Reworking a Nanobody Against a Bacillaceae Sigma Factor, Residue by Residue

The target is a Sigma-70 family RNA polymerase sigma factor from Bacillaceae, possibly one domain of it; such proteins guide RNA polymerase to promoters. The binder is a nanobody. Both chains are numbered sequentially from their first residue.

Target sequence: MEDGKREVYMEEELQWINKVLSGNKQVYAQIINKYKDPLYATILRMTRNQQDAADLVQEAFIKVYHQLGKFDGKGSFSSWIYRVAINHCMDEFRKKRHKTIENEMR

Starting nanobody: QVQLVESGGGLVQAGGSLRLSCAASGITFSSYVMAWYRQDPGKQRALVARIVQSGTTFYDDSVKGRFTISRDNAKNTVHLQMNSLKPEDTAVYYCNAYNYARRVSYWGQGTQVTVSS

Co-folded model of the target and the binder:
Amino acid sequence: MEDGKREVYMEEELQWINKVLSGNKQVYAQIINKYKDPLYATILRMTRNQQDAADLVQEAFIKVYHQLGKFDGKGSFSSWIYRVAINHCMDEFRKKRHKTIENEMR
Amino acid sequence: QVQLVESGGGLVQAGGSLRLSCAASGITFSSYVMAWYRQDPGKQRALVARIVQSGTTFYDDSVKGRFTISRDNAKNTVHLQMNSLKPEDTAVYYCNAYNYARRVSYWGQGTQVTVSS
Repeated sequence: MEDGKREVYMEEELQWINKVLSGNKQVYAQIINKYKDPLYATILRMTRNQQDAADLVQEAFIKVYHQLGKFDGKGSFSSWIYRVAINHCMDEFRKKRHKTIENEMR
Repeated sequence: QVQLVESGGGLVQAGGSLRLSCAASGITFSSYVMAWYRQDPGKQRALVARIVQSGTTFYDDSVKGRFTISRDNAKNTVHLQMNSLKPEDTAVYYCNAYNYARRVSYWGQGTQVTVSS
């Protein structure tokens, strides 16, 4: 019973990816709607700041959009999108640390 | 029957150029993501460049600025223009076609590129 729902849901997601990669940018909203809340929850735990988390989620979806063609179909798209988003957060944390060091050395 | 046939490989001196071509048949070409991979002796295949259905391109960092992937959907071909070739680019180059909706990947037989110093 539950297996049929899961298979249909996974097939829809792959169709969204394929349509976005074919130039249908409006379909990207479906990917955002599916992942925005769980990504926000994850990123909020990392930042402990609601506004920072919201900004990082927005930035992550921009990065996911531009990198979508790098998803090669190995493993789940869920794992891939989380990795892209978390890597973005870590890069931004590193930039803040480097800016602070530069300002202190002036 | 799906076929991907690479051509354009060969021997070239460092600093030179080659243009690889891949002709596809038996697929709806415009619905596939096309890519070039290469396999160094003793290593696994690695992505060189990818071009999605809409024409957006992605490159491995080692080839950015030197290699250009392009596609011609009317002729069912994908190309890799390789400029400023280095001995490190020596490998067998493979054409790849992938469709997310079908979860199907096809490979060509490969074409050898050898860059001498």

The structures are computed, and so is every reported effect, which rests on a structure prediction model's score for the interface; nothing here is measured.

In the starting model, two binder loops do the work. From CDR2, Arg50 hydrogen-bonds through its side chain to the backbone of target Gly69 and Lys70, Val52 touches target Leu21, Gln53 bonds to target Asn18, Ser54 bonds to the backbone of target Leu21, and Phe58 covers target His66, Gln67, Gly69 and Lys70. From CDR3, Tyr98 lies on target Asp72 and Gly73, Tyr100 on target Ile17, Leu21 and Phe71, Ala101 on target Asn18, and Arg103 on target Leu14.

Each round mutates the parent sequence, meaning the best design so far. A mutant predicted to be better becomes the new parent.

1. What does Q53L do? Binder Gln53, in CDR2, hydrogen-bonds to target Asn18 and rests on target Leu21 and Ser22. The mutation is computed to be unfavorable, so the parent sequence stands. The model does not place the mutant reliably, leaving no new contacts to read. A likely reason is that leucine is similar in size but cannot hydrogen-bond to Asn18.

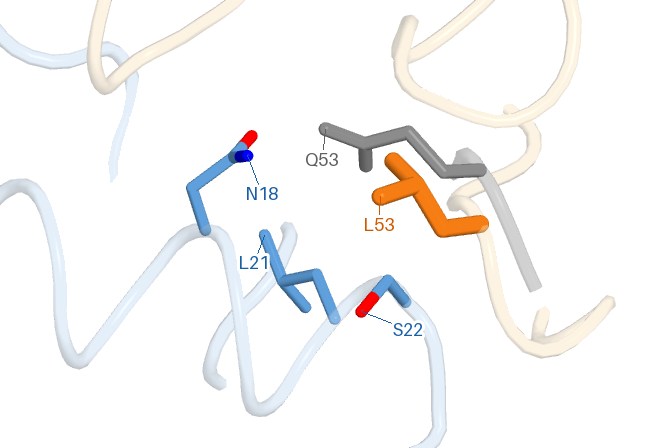
Q53L in close-up, with the old side chain gray, the new one orange, and target Asn18, Leu21 and Ser22 blue. Each close-up shows one of several predicted models, with close polar atoms joined by dashes; the text goes by what most predictions agree on, which may be fewer bonds.

2. Would a small polar residue serve at the same place? Q53S again replaces the binder side chain that bonds to target Asn18 and covers Leu21 and Ser22. It underperforms the parent sequence in silico and is not kept. Its pose is also uncertain. Serine can hydrogen-bond, but it is probably too short to replace glutamine's reach and surface.

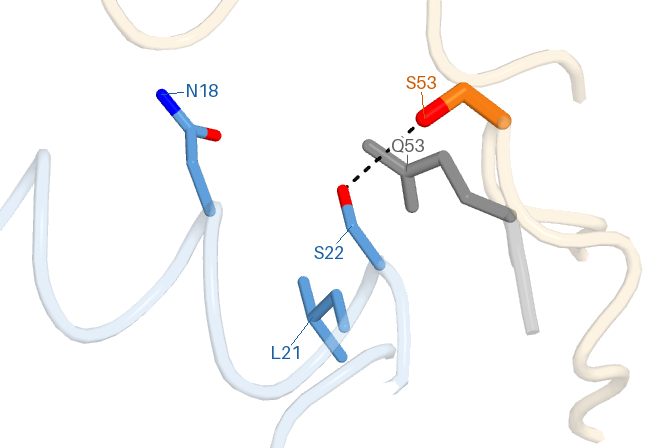
Q53S in close-up, with target Asn18, Leu21 and Ser22.

3. Can a polar chain replace the aromatic ring at CDR2 position 58? F58Q removes binder Phe58, which covers target His66, Gln67, Gly69 and Lys70. The mutation is computed to be unfavorable, and the parent sequence is unchanged. No dependable contacts are modelled for Gln58. The loss of a broad aromatic face may explain the result.

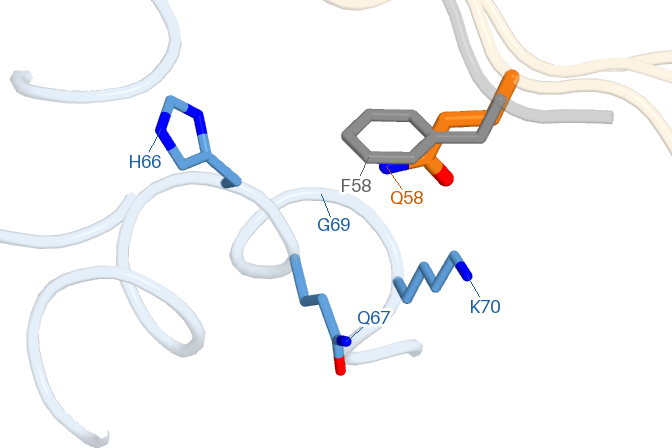
F58Q in close-up, with target His66, Gln67, Gly69 and Lys70.

4. How much does binder Arg50 matter? R50A trims this CDR2 side chain, which hydrogen-bonds to the backbone of target Gly69 and Lys70. The mutant underperforms in silico, and the parent sequence carries on. The model gives no trustworthy pose for it. Alanine's side chain cannot hydrogen-bond, so the lost link to the target backbone is a plausible cause.

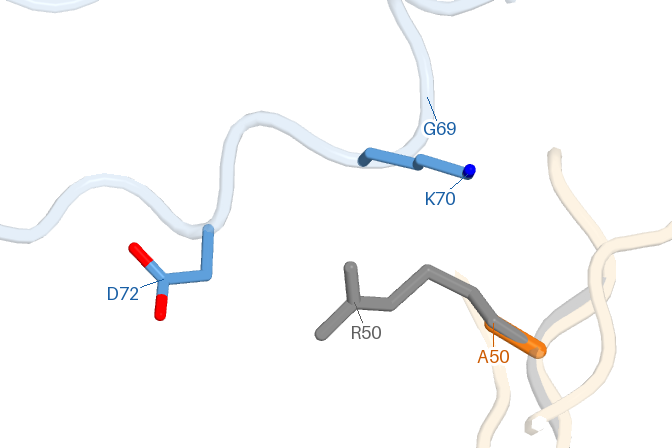
R50A laid onto the earlier design's pose, with target Gly69, Lys70 and Asp72.

5. What if binder Val52, the CDR2 residue touching target Leu21, is trimmed by V52A? The mutation is computed to be roughly neutral, and the parent sequence is kept. Ala52 still touches Leu21. Nearby, binder Arg50 trades its bond to the Lys70 backbone for one to the Phe71 backbone, binder Tyr100 reaches target Asn18, and binder Lys64 comes near the like-charged target Lys70. A small nonpolar residue seems to be enough against Leu21.

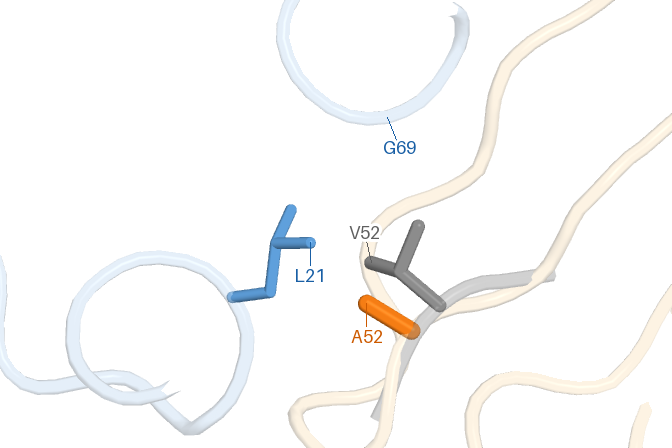
V52A in close-up, with target Leu21 and Gly69.

6. Does CDR3 position 100 need its aromatic ring? Y100L replaces binder Tyr100, which lies on target Ile17, Leu21 and Phe71 and hydrogen-bonds to the Phe71 backbone. The mutant outperforms the parent sequence in silico and becomes the new parent. Leu100 gives up that bond and sits against target Leu14, Ile17 and Phe71. A purely nonpolar side chain probably suits this greasy patch.

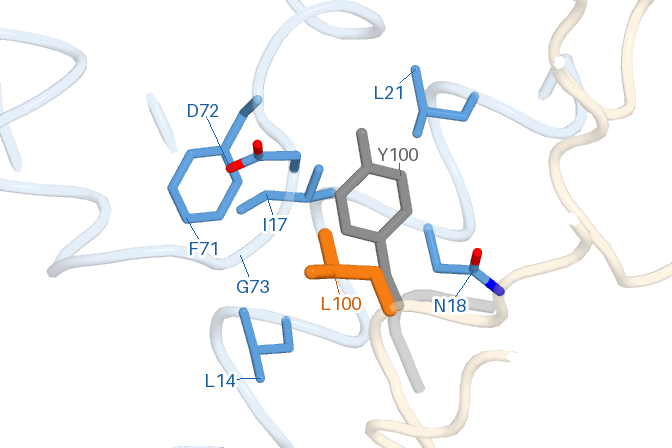
Y100L in close-up, with target Leu14, Ile17, Asn18, Leu21, Phe71, Asp72 and Gly73.

7. What does one added hydroxyl do at position 58? F58Y alters binder Phe58, which in the new parent sequence touches target Gly69 and Lys70. The mutation is computed to be strongly unfavorable and is dropped. The mutant has no reliable pose, so the contacts do not explain why so small a change costs so much.

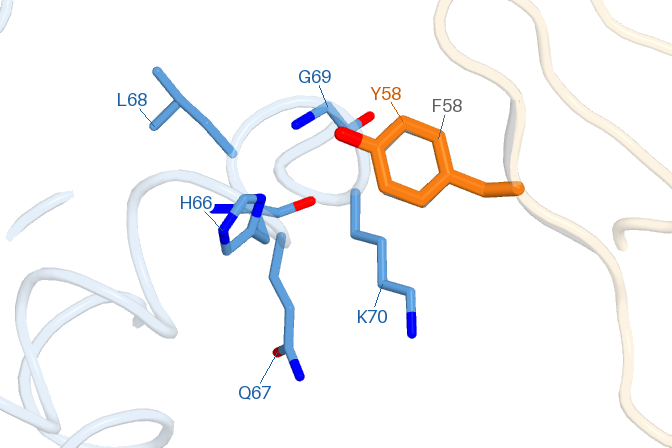
F58Y laid onto the earlier design's pose, with target His66, Gln67, Leu68, Gly69 and Lys70.

8. What happens when S54D and L100Y arrive together? Binder Ser54, in CDR2, bonds to the Leu21 backbone through both its own backbone and its side chain, and touches target Ser22; binder Leu100 lies on target Leu14, Ile17 and Phe71. The pair underperforms by a wide margin in silico, leaving the parent sequence as it was. Neither new residue is placed with confidence, and this round cannot divide the blame.

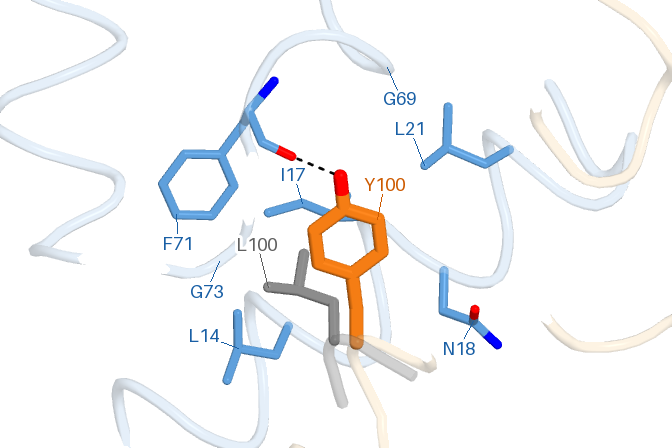
L100Y in close-up, with target Leu14, Ile17, Asn18, Leu21, Gly69, Phe71 and Gly73.

9. Do two tyrosines work together? F58Y and L100Y replace binder Phe58, on target Gly69 and Lys70, and binder Leu100, on target Leu14, Ile17 and Phe71. The double mutant is computed to be unfavorable, and the parent sequence stays. Yet Tyr58 now hydrogen-bonds to the backbone of target His66 and Gly69 and also touches Gln67, while Tyr100 regains Leu21 and its bond to the Phe71 backbone. The contact list looks richer, so it does not explain the result.

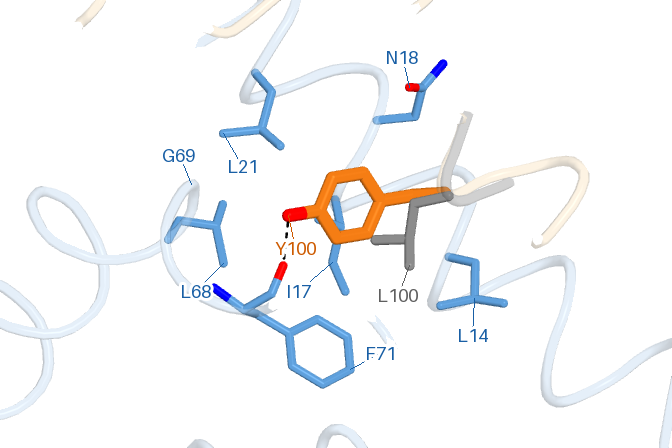
L100Y in close-up, with target Leu14, Ile17, Asn18, Leu21, Leu68, Gly69 and Phe71.

10. And S54D alone? Binder Ser54 still holds the Leu21 backbone and touches target Ser22. By itself the mutation is computed to be strongly unfavorable, and the parent sequence holds. No reliable pose emerges. Aspartate is larger and negatively charged, which probably does not suit a place where a small neutral residue fits.

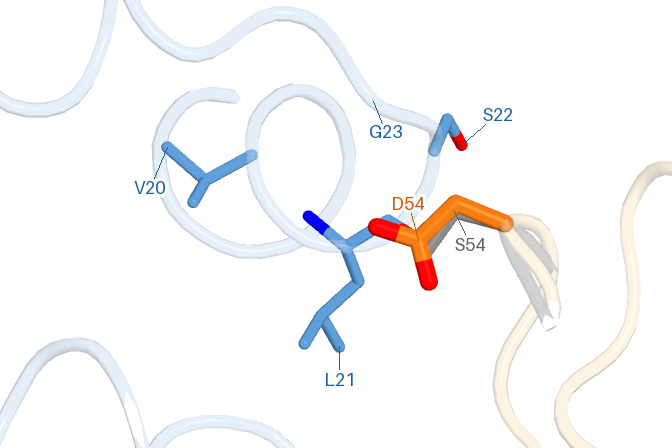
S54D laid onto the earlier design's pose, with target Val20, Leu21, Ser22 and Gly23.

11. Could a smaller residue at position 52 make room for tyrosine at 58? V52A and F58Y change binder Val52, on target Leu21, and binder Phe58, on target Gly69 and Lys70. The pair underperforms the parent sequence heavily in silico and is set aside. Neither position has a dependable pose. F58Y alone did just as badly in round 7, so V52A evidently does not rescue it.

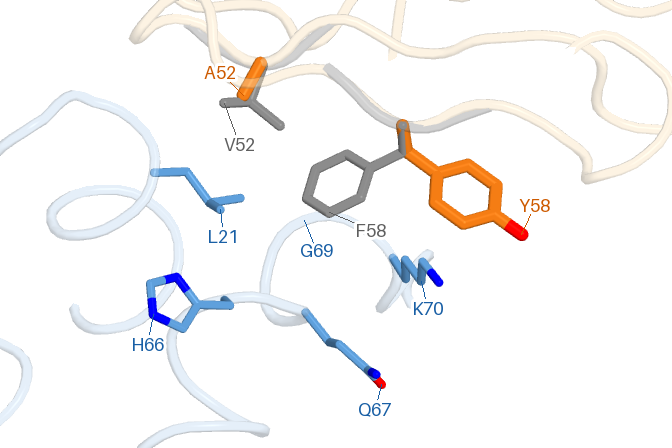
V52A and F58Y laid onto the earlier design's pose, with target Leu21, His66, Gln67, Gly69 and Lys70.

12. What do R50Y and A101N do together? Binder Arg50 bonds to the backbone of target Gly69 and Lys70, while binder Ala101, in CDR3, touches target Gln15 and Asn18. The combination is computed to be strongly unfavorable, so the parent sequence remains. The model settles on no clear pose. Losing arginine's long, charged side chain may contribute, but A101N is never tested alone.

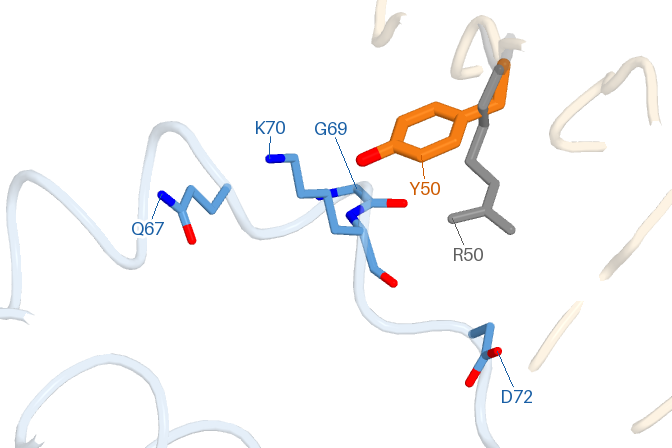
R50Y laid onto the earlier design's pose, with target Gln67, Gly69, Lys70 and Asp72.

13. How does F58Y fare with N99D beside it? Binder Phe58 touches target Gly69 and Lys70, and binder Asn99, in CDR3, just grazes target Asn18. Together they outperform the parent sequence in silico, and both are carried forward. Tyr58 hydrogen-bonds to the backbone of His66 and Gly69 and lies on Gln67, Gly69 and Lys70. Asp99 makes no lasting target contact, and binder Ala101 loses Gln15. Since F58Y failed alone in round 7, the gain seems to depend on the pairing; N99D alone is untested, and the contacts do not show how it helps.

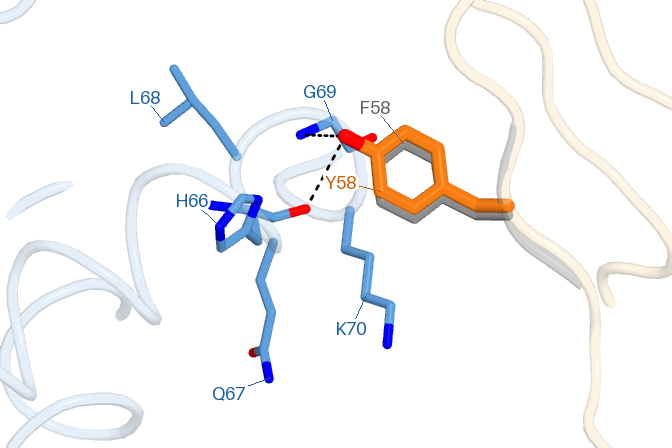
F58Y in close-up, with target His66, Gln67, Leu68, Gly69 and Lys70.

14. What do Q53S and R103H do to the new parent sequence? Binder Gln53 bonds to target Asn18 and covers Leu21 and Ser22; binder Arg103, in CDR3, touches target Leu14 and bonds to the Gly73 backbone. The pair is computed to be strongly unfavorable and is not kept. Neither residue has a reliable pose. Both replacements are shorter than the originals, which may matter, but the two effects cannot be separated.

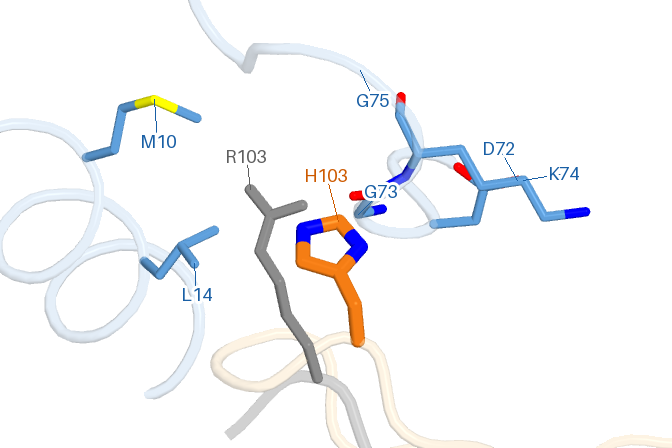
R103H laid onto the earlier design's pose, with target Met10, Leu14, Asp72, Gly73, Lys74 and Gly75.

15. Is the ring at CDR3 position 98 needed? Y98L replaces binder Tyr98, which touches target Asp72 and hydrogen-bonds to its backbone. The mutant outperforms in silico and becomes the parent sequence. Leu98 loses the bond but still touches Asp72, while binder Arg103 gains a bond to the backbone of target Gly75. That gain may be part of the benefit.

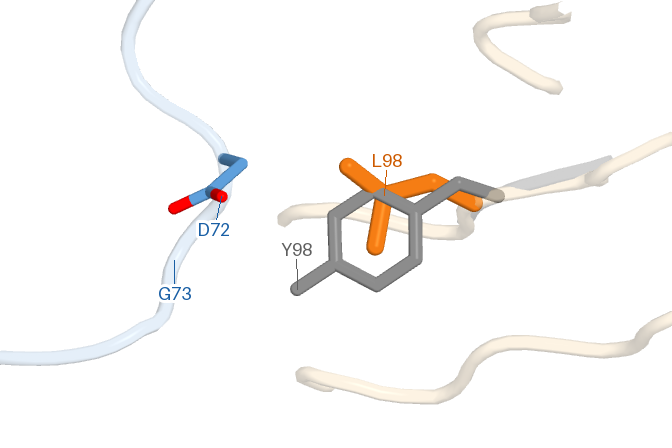
Y98L in close-up, with target Asp72 and Gly73.

16. What if binder Arg103 loses its side chain through R103G? In this parent sequence it forms a salt bridge with target Glu11, touches Leu14, and bonds to the backbone of Gly73 and Gly75. The mutation is computed to be strongly unfavorable, and the parent stays. Gly103 holds no lasting target contact, and binder Ser54 loses its touch on Ser22. The missing positive charge opposite Glu11 is a likely cause.

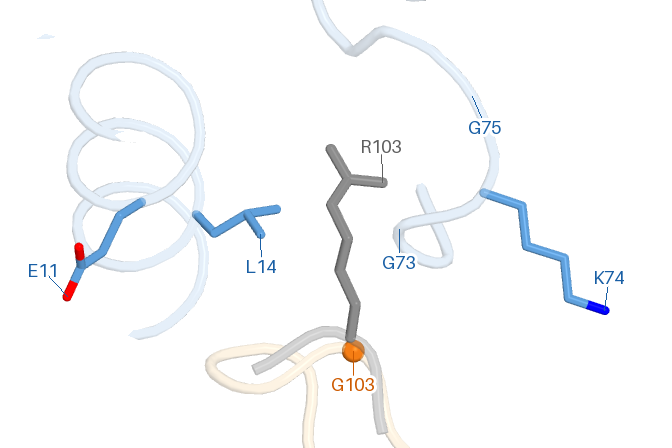
R103G in close-up, with target Glu11, Leu14, Gly73, Lys74 and Gly75.

17. Could a greasy side chain do Arg103's job? R103L keeps some bulk near target Leu14 but gives up the charge facing Glu11 and the bonds to the Gly73 and Gly75 backbone. It underperforms by a wide margin in silico, and the parent sequence is retained. Its pose is unreliable. Nonpolar bulk apparently cannot stand in for arginine's charge.

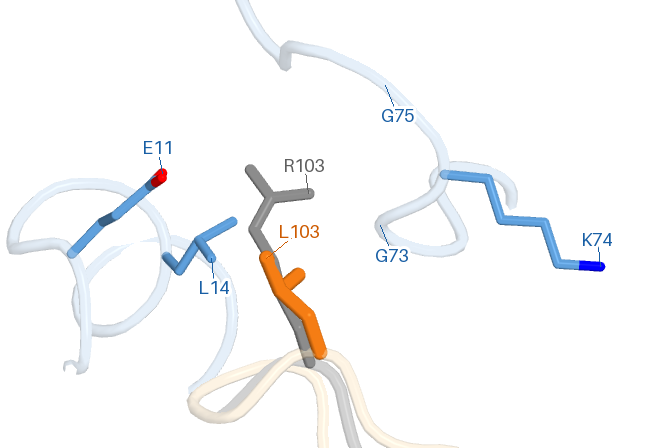
R103L laid onto the earlier design's pose, with target Glu11, Leu14, Gly73, Lys74 and Gly75.

18. Do smaller hydroxyl residues suffice at 58 and 100? Y58S and L100T replace binder Tyr58, which bonds to the backbone of His66 and Gly69 and covers Gln67, Gly69 and Lys70, and binder Leu100, on target Ile17 and Phe71. The pair is computed to be strongly unfavorable, so the parent sequence survives. No firm pose results. Lost nonpolar surface is the likely theme, though neither mutation is isolated.

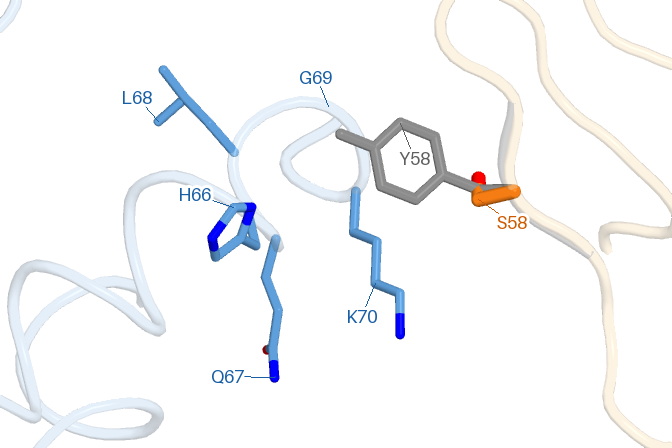
Y58S laid onto the earlier design's pose, with target His66, Gln67, Leu68, Gly69 and Lys70.

19. Would tyrosine now suit position 100? L100Y changes binder Leu100, which touches target Ile17 and Phe71. It underperforms the parent sequence heavily in silico and is rejected. Tyr100 touches Ile17, Leu21, Phe71, Asp72 and Gly73 and bonds to the Phe71 backbone. Meanwhile, binder Tyr58 loses its bond to the His66 backbone and binder Arg103 its bond to the Gly75 backbone. Those losses may outweigh the local gains.

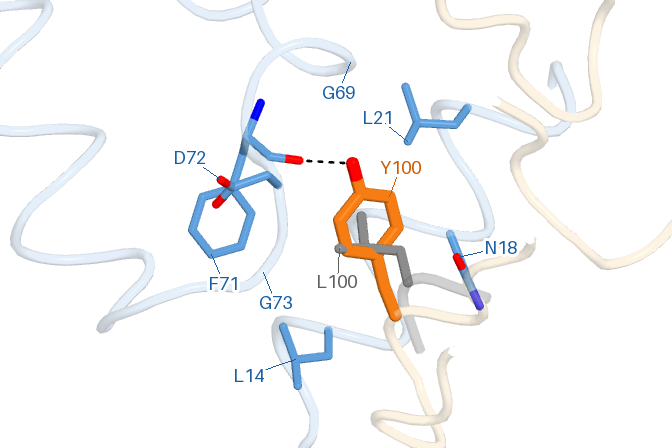
L100Y in close-up, with target Leu14, Asn18, Leu21, Gly69, Phe71, Asp72 and Gly73.

The best design is therefore the parent sequence from round 15, which carries F58Y, Y98L, N99D and Y100L. It is predicted to be far better than the start, with a confidently modelled interface.

Final nanobody: QVQLVESGGGLVQAGGSLRLSCAASGITFSSYVMAWYRQDPGKQRALVARIVQSGTTYYDDSVKGRFTISRDNAKNTVHLQMNSLKPEDTAVYYCNALDLARRVSYWGQGTQVTVSS

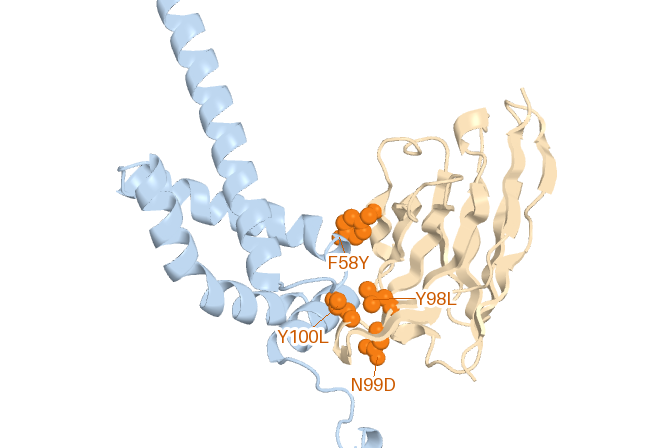
The whole final complex, with the target pale blue, the binder pale orange, and the side chains that differ from the start as orange spheres.

What does this target want from a binder? In CDR2, the predictions favor arginine at 50, bonding to the target backbone near Lys70, and glutamine at 53, long enough to bond to Asn18 while covering Leu21 and Ser22. They favor a small neutral serine at 54, since aspartate there is strongly disfavored. Position 52 is more forgiving: alanine does about as well as valine against Leu21.

Position 58 favors an aromatic residue over the His66 to Lys70 stretch, but which one depends on its surroundings. Tyrosine is favored together with N99D and disfavored without it, a dependence the contacts leave unexplained.

In CDR3, leucine is favored at 98, beside Asp72, and at 100, against Ile17 and Phe71. At both positions it beats tyrosine despite making fewer hydrogen bonds of its own. Arginine at 103 looks central, pairing its charge with Glu11 and bonding to the glycine-rich loop; glycine and leucine both fail there in the model, and histidine fails alongside Q53S. Alanine at 101 is best left alone for now, because its one replacement came with another mutation.

The predictions advise against negative charge at 54, loss of the arginines at 50 and 103, and small or polar replacements for the broad side chain at 58. They also warn against judging a mutation by its number of contacts: tyrosine at 100 touches more of the target than leucine, yet is predicted to be worse.